# Nanobody recognition of a T9SS type A sorting domain

An arginine stands on a strand of this target, offering a positive charge beside a patch of isoleucine, leucine and methionine side chains. The target is a T9SS type A sorting domain-containing protein from the Bacteroidota/Chlorobiota group, and the binder is a nanobody. All structures and binding effects described here are computed, with none measured.

Target sequence: MYINWTCLGEPMGAAYLVVQDELCLNYPKEVQLVSSEIPTDYILEQNYPNPFNPSTNIKYALADDGMVKLAVYNILGEEVAVLVETGQVAGNYAVQFNAADLPSGMYIYRLQTNNFSSIKKLMVIK

Starting nanobody: QVQLVESGGGLVQAGGSLRLSCAASRSDSIIFLMGWYRQAPGKQRELVADIFLLGNTYYADSVKGRFTIARDNAKNTAYLQMNSLKPEDTAVYYCNALYFDGGIFDLWGQGTQVTVSS

Here is the predicted structure of the unmutated complex.
């Protein structure tokens, strides 16, 4: 088994361990690098479409390399989906969120990095 | 009209403590998320801490272990206890609340200056 040191989950270009089933980051299937231009600021964009059924896209920008978590919470504060939880280099990103298994209603998505955190609201409809 | 009333800022020496308070003026709204953002000169506004109605909390890495957020749901009031303050905590702190009133609405406070001298 080959282990890729770049997959140890260290931010800022650290080595990683690629372990398919546990620890290491797959790039989430729904995450794409949208542009190679380096952002000057972190940005969490409003999802589009919103409201949506059953899928929406969330775009964000990272000003620095590091660990990133993008997760969705219900209004009670329970984590109902994790869309991104991996190291990412500075850049512009998009991720698809499929809410087919979630009830209609309001949710919050939160972008968390070492240097920046922000939230936005989204609306799932039938 | 719902408003947020903020208090508790000021000047403190490094290593000191401050407690911020944020009260919603309208007690009949369900405020499901309350928290603080901060903005230092020349920097982006960043989320510092927040707390859901049922008590789930979030803290930015830069404040974990030093800041504590709590809320009193009966008073629609949140508190940010800031201990072991550092000069880099110097910023304007803005209270933020998300509430239900036929939809989801954002409220922002006017901001409270916190200055930490070395």
């Amino acid at each position: 088994m080959y282990i890729n040191w770049t997959c140890l989950g260290e931010p800022m270009g650290a080595a990683y361990l690629v372990v398919q089933d546990e620890l290491c980051l797959n790039y989430p299937k729904e995450v794409q690098l949208v542009s190679s231009e380096i952002p000057t600021d972190y940005i969490l964009e409003q999802n589009y479409p919103n409201p949506f059924n059953p899928s929406t896209n969330i775009k964000y920008a990272l000003a620095d390399d590091g660990m990133v978590k993008l997760a969705v919470y219900n209004i009670l504060g329970e984590e109902v989906a994790v869309l991104v939880e991996t190291g990412q280099v500075a850049g512009n990103y998009a991720v698809q969120f499929n809410a087919a298994d979630l009830p209609s209603g309001m949710y919050i998505y939160r972008l968390q990095t070492n240097n920046f955190s922000s939230i936005k609201k989204l609306m799932v409809i039938k | 009209q719902v408003q947020l009333v903020e208090s508790g800022g000021g000047l403190v020496q490094a290593g000191g403590s401050l407690r911020l308070s944020c009260a919603a003026s309208r007690s009949d709204s369900i405020i499901f998320l309350m928290g603080w953002y901060r903005q230092a000169p020349g920097k982006q506004r960043e989320l510092v801490a927040d707390i859901f109605l049922l008590g789930n909390t979030y803290y930015a890495d830069s404040v974990k272990g030093r800041f504590t957020i709590a809320r009193d749901n009966a008073k629609n009031t949140a508190y940010l206890q800031m201990n072991s303050l550092k000069p880099e905590d110097t910023a304007v702190y803005y209270c933020n609340a998300l509430y239900f009133d036929g939809g989801i609405f954002d409220l922002w406070g006017q901001g409270t200056q916190v200055t930490v001298s070395s």

Numbering runs sequentially along each chain, without an antibody scheme. At the outset, the binder's Asp50 forms a salt bridge with that arginine, the target's Arg110. Substituted residues are always the binder's, and the residues they touch are the target's. Each candidate is built on the best design so far and replaces it only where stated.

## Phe32Ile

Phe32 in CDR1 rests against Ile75 and Ile108. The short version for Phe32Ile: likely better binding, so it is kept. Ile32 touches Ile75 as the nanobody resettles, bringing binder Phe52 to target Tyr73 and loosening the hold of framework Gln44. The smaller side chain may let CDR2 seat more closely.

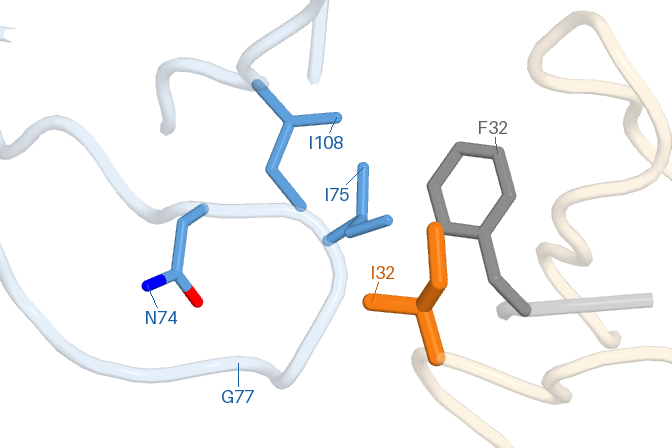
Phe32Ile near target Ile75 and Ile108, with the old side chain gray, the new one orange and target residues blue. In every panel, a dashed line is a polar contact in that particular model; a bond that most other predictions lack is treated as absent in the text.

## Tyr58Met

Tyr58 in CDR2 lies against Arg110 and Gln112 and hydrogen-bonds to the Thr113 backbone. Computationally, the binder carrying Tyr58Met compares unfavorably with the best design so far. Methionine retains only Gln112, suggesting that the ring and its hydroxyl suit this polar surface.

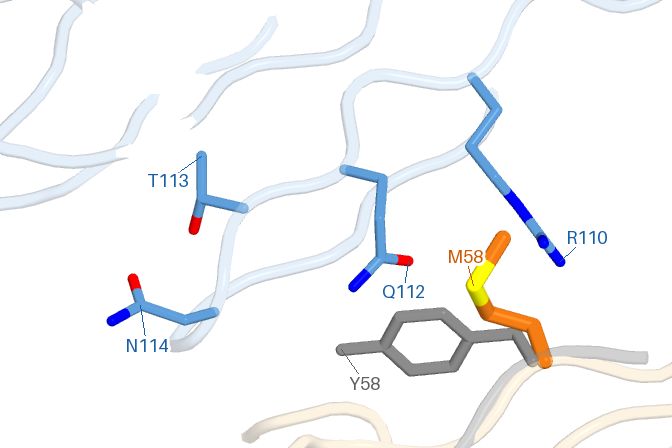
Tyr58Met with target Arg110, Gln112 and Thr113.

## Leu33Tyr

Leu33 in CDR1 just grazes Ile119. Scoring Leu33Tyr suggests poorer binding. Tyrosine meets Ile119 more fully, but the nanobody moves, and binder Leu53, Leu54 and Phe100 lose contacts along the target's Ile75 loop. The added bulk probably costs more than it gains.

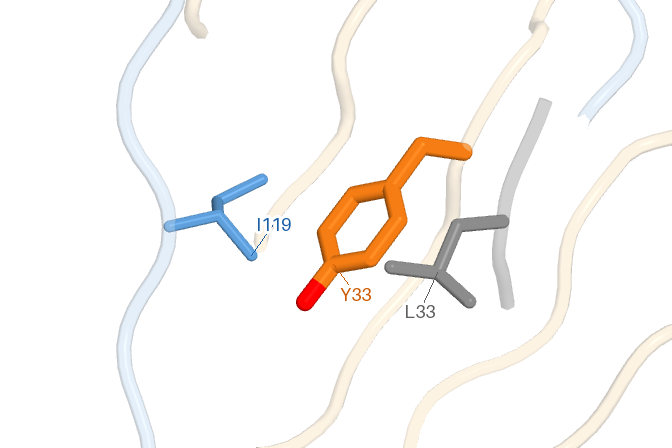
Leu33Tyr beside target Ile119.

## Leu98Asn

Leu98 in CDR3 contacts Ile108. The short version for Leu98Asn: likely much worse binding. No reliable arrangement of the complex emerges, perhaps because a polar amide gives up water here without finding a hydrogen-bonding partner.

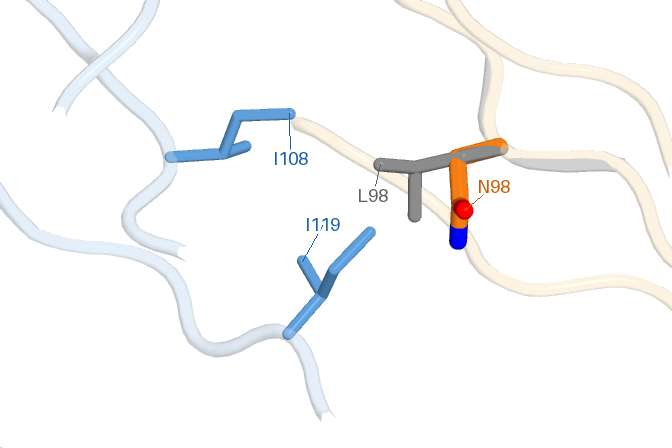
Leu98Asn overlaid on the earlier design's pose, near target Ile108 and Ile119.

## Leu53Arg

Leu53 in CDR2 leans on Leu76. Computationally, the binder carrying Leu53Arg compares favorably and becomes the best design so far. Arginine preserves the contact and adds a hydrogen bond to the Leu76 backbone, while binder Asn56 gains one to target Glu79. A long aliphatic stem with a polar tip plausibly serves both sides of this loop's chemistry.

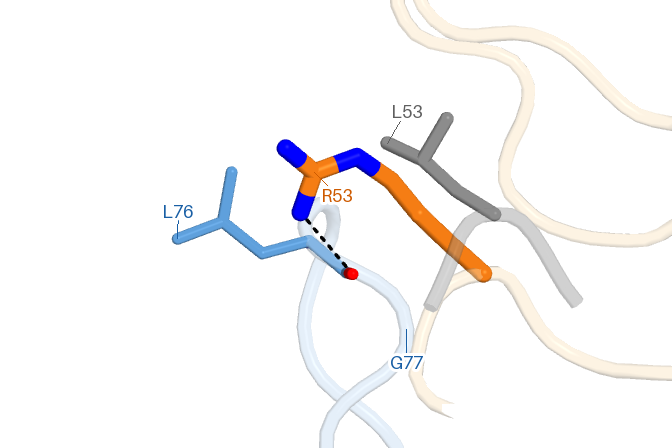
Leu53Arg with target Leu76 and Gly77.

## Asn56Thr

Asn56 in CDR2 now hydrogen-bonds to Glu79. Scoring Asn56Thr suggests essentially unchanged binding, and asparagine stays. Threonine loses the bond and only brushes Tyr73, so the link to Glu79 appears to contribute little.

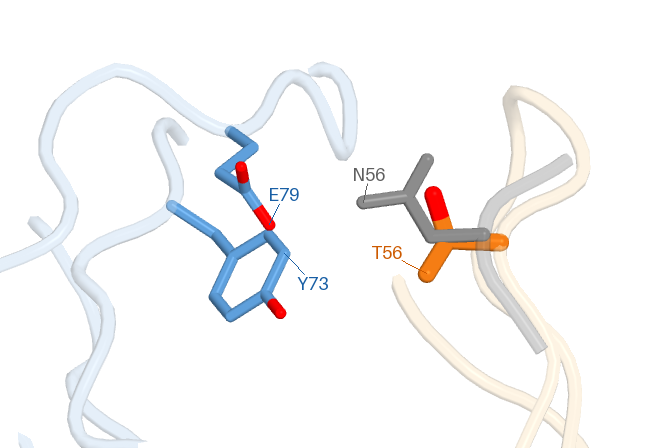
Asn56Thr near target Tyr73 and Glu79.

## Asp50Glu

Asp50 in CDR2 makes the salt bridge with Arg110. The short version for Asp50Glu: likely much worse binding. Glutamate keeps the bridge and adds a hydrogen bond to Ser117, yet binder Tyr58 leaves Arg110 and binder Asp61 loses its bond to target Asn114. The extra methylene may disturb the fit around the arginine.

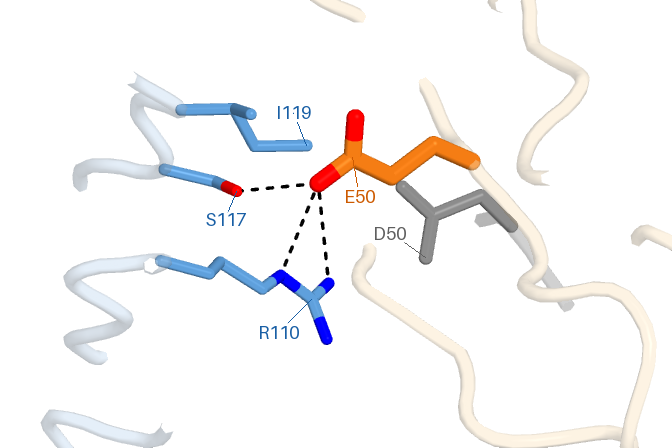
Asp50Glu with target Arg110, Ser117 and Ile119.

## Asp50Glu + Phe52Met

Beside Asp50's salt bridge, Phe52 in CDR2 touches Tyr73, Gly77, Ile108 and Arg110. Computationally, this candidate compares unfavorably with the best design so far. Met52 retains the ring's partners and Glu50 the bridge, but binder Tyr58 loses Arg110 and Gln112. The predicted penalty is milder than for Asp50Glu alone, perhaps because flexible methionine accommodates the longer acid.

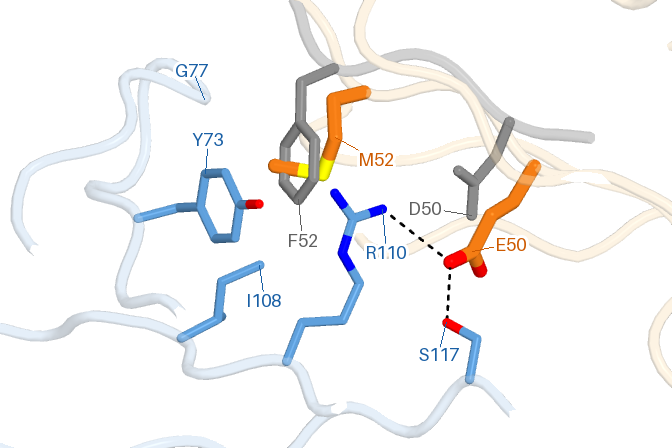
Asp50Glu + Phe52Met with target Tyr73, Gly77, Ile108, Arg110 and Ser117.

## Asp50Tyr + Ile104Glu

Asp50 pairs with Arg110, while Ile104 in CDR3 contacts Met106, Ile108 and Lys121, its backbone hydrogen-bonding to the lysine. Scoring the pair suggests far poorer binding. The complex cannot be modelled with confidence. Removing a countercharge and placing an acid against nonpolar residues could each be responsible.

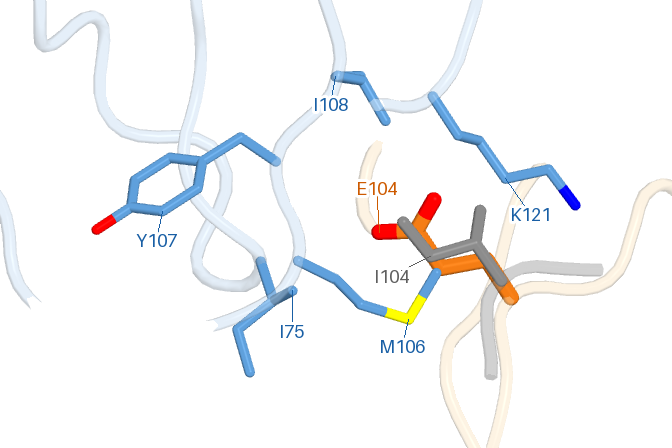
Ile104Glu from this pair, overlaid on the earlier design's pose near target Met106, Ile108 and Lys121.

## Phe100Gly

Phe100 in CDR3 sits against Ile75. The short version for Phe100Gly: likely much worse binding. Glycine makes no lasting contact with the target, presumably leaving Ile75 less covered and CDR3 more mobile.

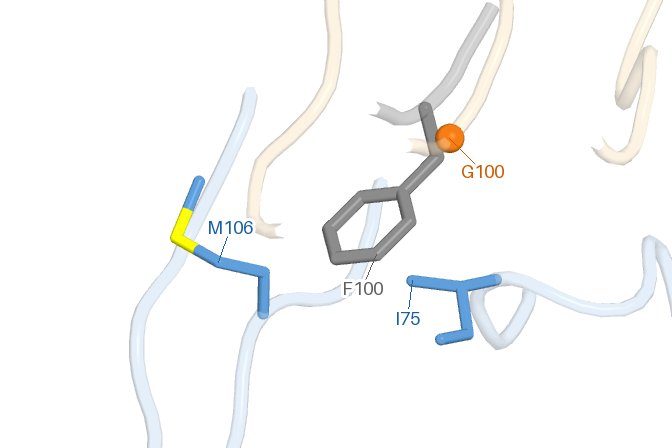
Phe100Gly near target Ile75 and Met106.

## Phe52His

Phe52 lies among Tyr73, Gly77, Ile108 and Arg110. Computationally, the binder carrying Phe52His compares very unfavorably with the best design so far. Its placement on the target becomes uncertain. The smaller, more polar ring may be a poor match for Tyr73 and Ile108.

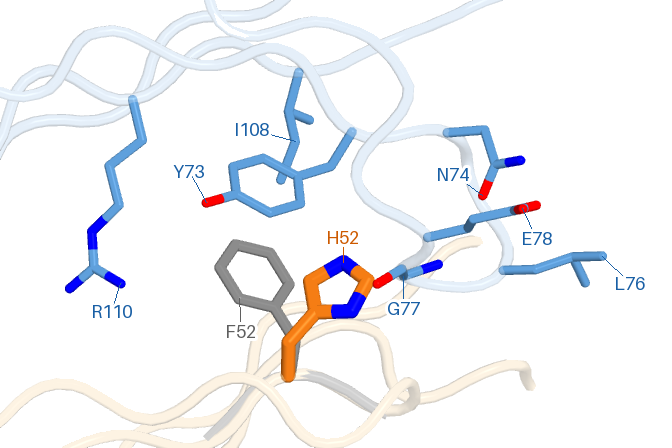
Phe52His overlaid on the earlier design's pose, amid target Tyr73, Gly77, Ile108 and Arg110.

## Phe100Met

Phe100 supplies a ring against Ile75. Scoring Phe100Met suggests far poorer binding. Methionine still reaches Ile75, but the nanobody reorients, and binder Arg53 and Leu54 lose their packing against the target loop. Hydrophobicity alone seems insufficient, and a rigid shape may matter.

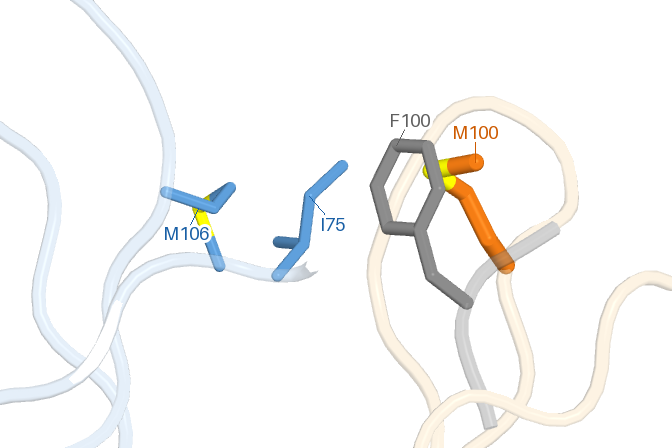
Phe100Met near target Ile75 and Met106.

## Asp50Asn + Phe52Tyr

Asp50 and Phe52 both engage Arg110, and the ring also meets Tyr73, Gly77 and Ile108. The short version for this pair: likely much worse binding. No dependable binding geometry is found. The lost charge, the added hydroxyl or both may be at fault.

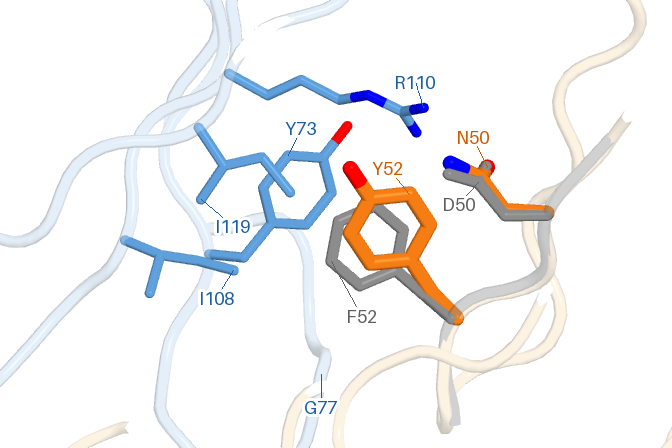
Asp50Asn + Phe52Tyr overlaid on the earlier design's pose, with target Tyr73, Ile108 and Arg110.

## Phe100Val

Phe100's partner is again Ile75. Computationally, the binder carrying Phe100Val compares unfavorably with the best design so far, though less so than with glycine or methionine. Valine keeps the contact, while binder Asn56 and Asp61 lose hydrogen bonds. A compact branch may only partly replace the ring.

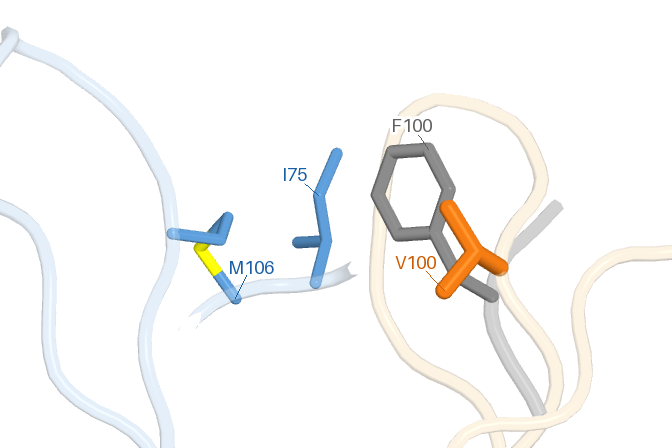
Phe100Val near target Ile75 and Met106.

## Asn56Arg + Ile104Trp

Asn56 bonds to Glu79, and Ile104 contacts Met106, Ile108 and Lys121. Scoring the pair suggests far poorer binding. Arg56 forms a salt bridge with Glu79 but approaches the like-charged Lys69. Trp104 extends to Ile75 and Tyr107 yet loses the backbone bond to Lys121. Repulsion or crowding could outweigh the new contacts, and neither substitution is isolated.

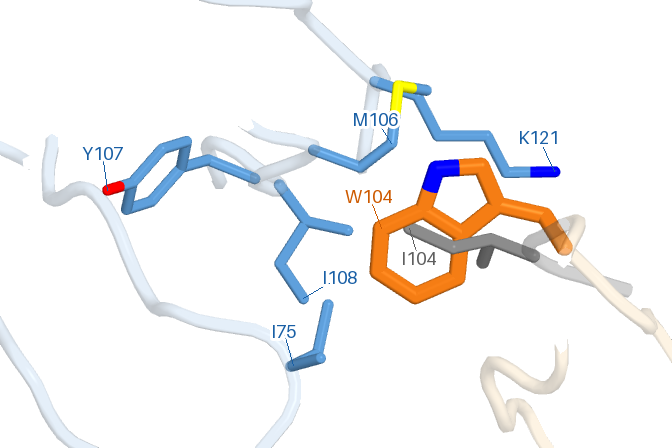
Ile104Trp from this pair, with target Ile75, Met106, Tyr107, Ile108 and Lys121.

## Ile104Glu

Ile104 covers Met106 and Ile108 and bonds through its backbone to Lys121. The short version for Ile104Glu alone: likely much worse binding. Glutamate touches only Lys121, without a salt bridge or the backbone bond, and the nanobody shifts. Despite the nearby lysine, this spot appears to need a nonpolar side chain.

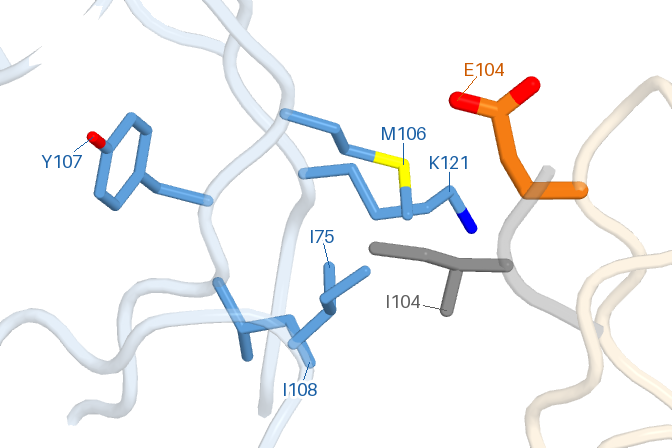
Ile104Glu with target Met106, Ile108 and Lys121.

## Leu54Gly + Phe100Tyr

Leu54 in CDR2 touches Gly77 and Glu78, and Phe100 touches Ile75. Computationally, this candidate compares favorably with the best design so far, and both substitutions are kept. Gly54 forms a backbone-to-backbone hydrogen bond with Gly77, while Tyr100 keeps a ring on Ile75. Glycine may let the loops approach more closely, but the gain cannot be assigned to either substitution alone.

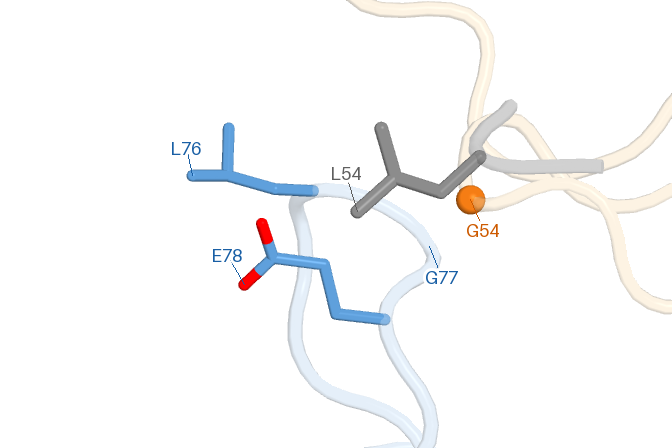
Leu54Gly from this pair, with target Leu76, Gly77 and Glu78.

## What the target asks of a binder

The best design overall carries Phe32Ile + Leu53Arg + Leu54Gly + Phe100Tyr. It is predicted to bind far better than the starting nanobody, through a confidently modelled interface.

Final nanobody: QVQLVESGGGLVQAGGSLRLSCAASRSDSIIILMGWYRQAPGKQRELVADIFRGGNTYYADSVKGRFTIARDNAKNTAYLQMNSLKPEDTAVYYCNALYYDGGIFDLWGQGTQVTVSS

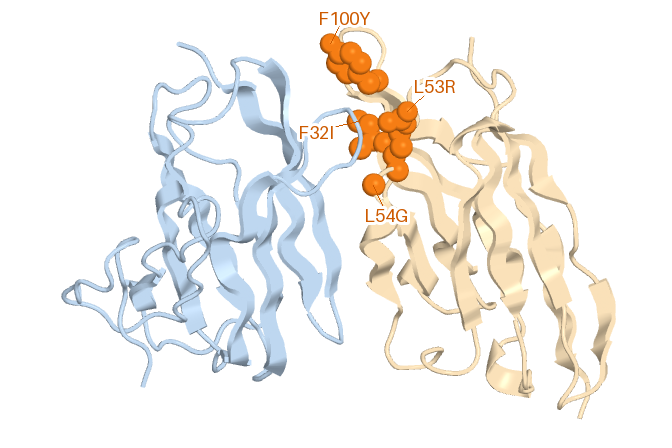
The final complex, with the target pale blue, the binder pale orange and side chains that differ from the start as orange spheres.

Around the target's Arg110, the predictions favor a short acid at binder position 50, phenylalanine at 52 and tyrosine at 58. Over the nonpolar patch of Ile75, Met106, Ile108 and Ile119, they favor isoleucine at binder positions 32 and 104, leucine at 98 and an aromatic ring at 100. Along the target's Leu76 and Gly77, they favor access to the backbone, provided by binder Arg53 and by Gly54, the latter seen only together with Tyr100. Binder position 56 tolerates asparagine or threonine.

The predictions disfavor lengthening the acid at 50, enlarging 33 to tyrosine, removing the ring at 58 or 100, and introducing histidine at 52, asparagine at 98 or glutamate at 104. On this surface, an added contact seems worthwhile only when the neighboring ones remain well seated.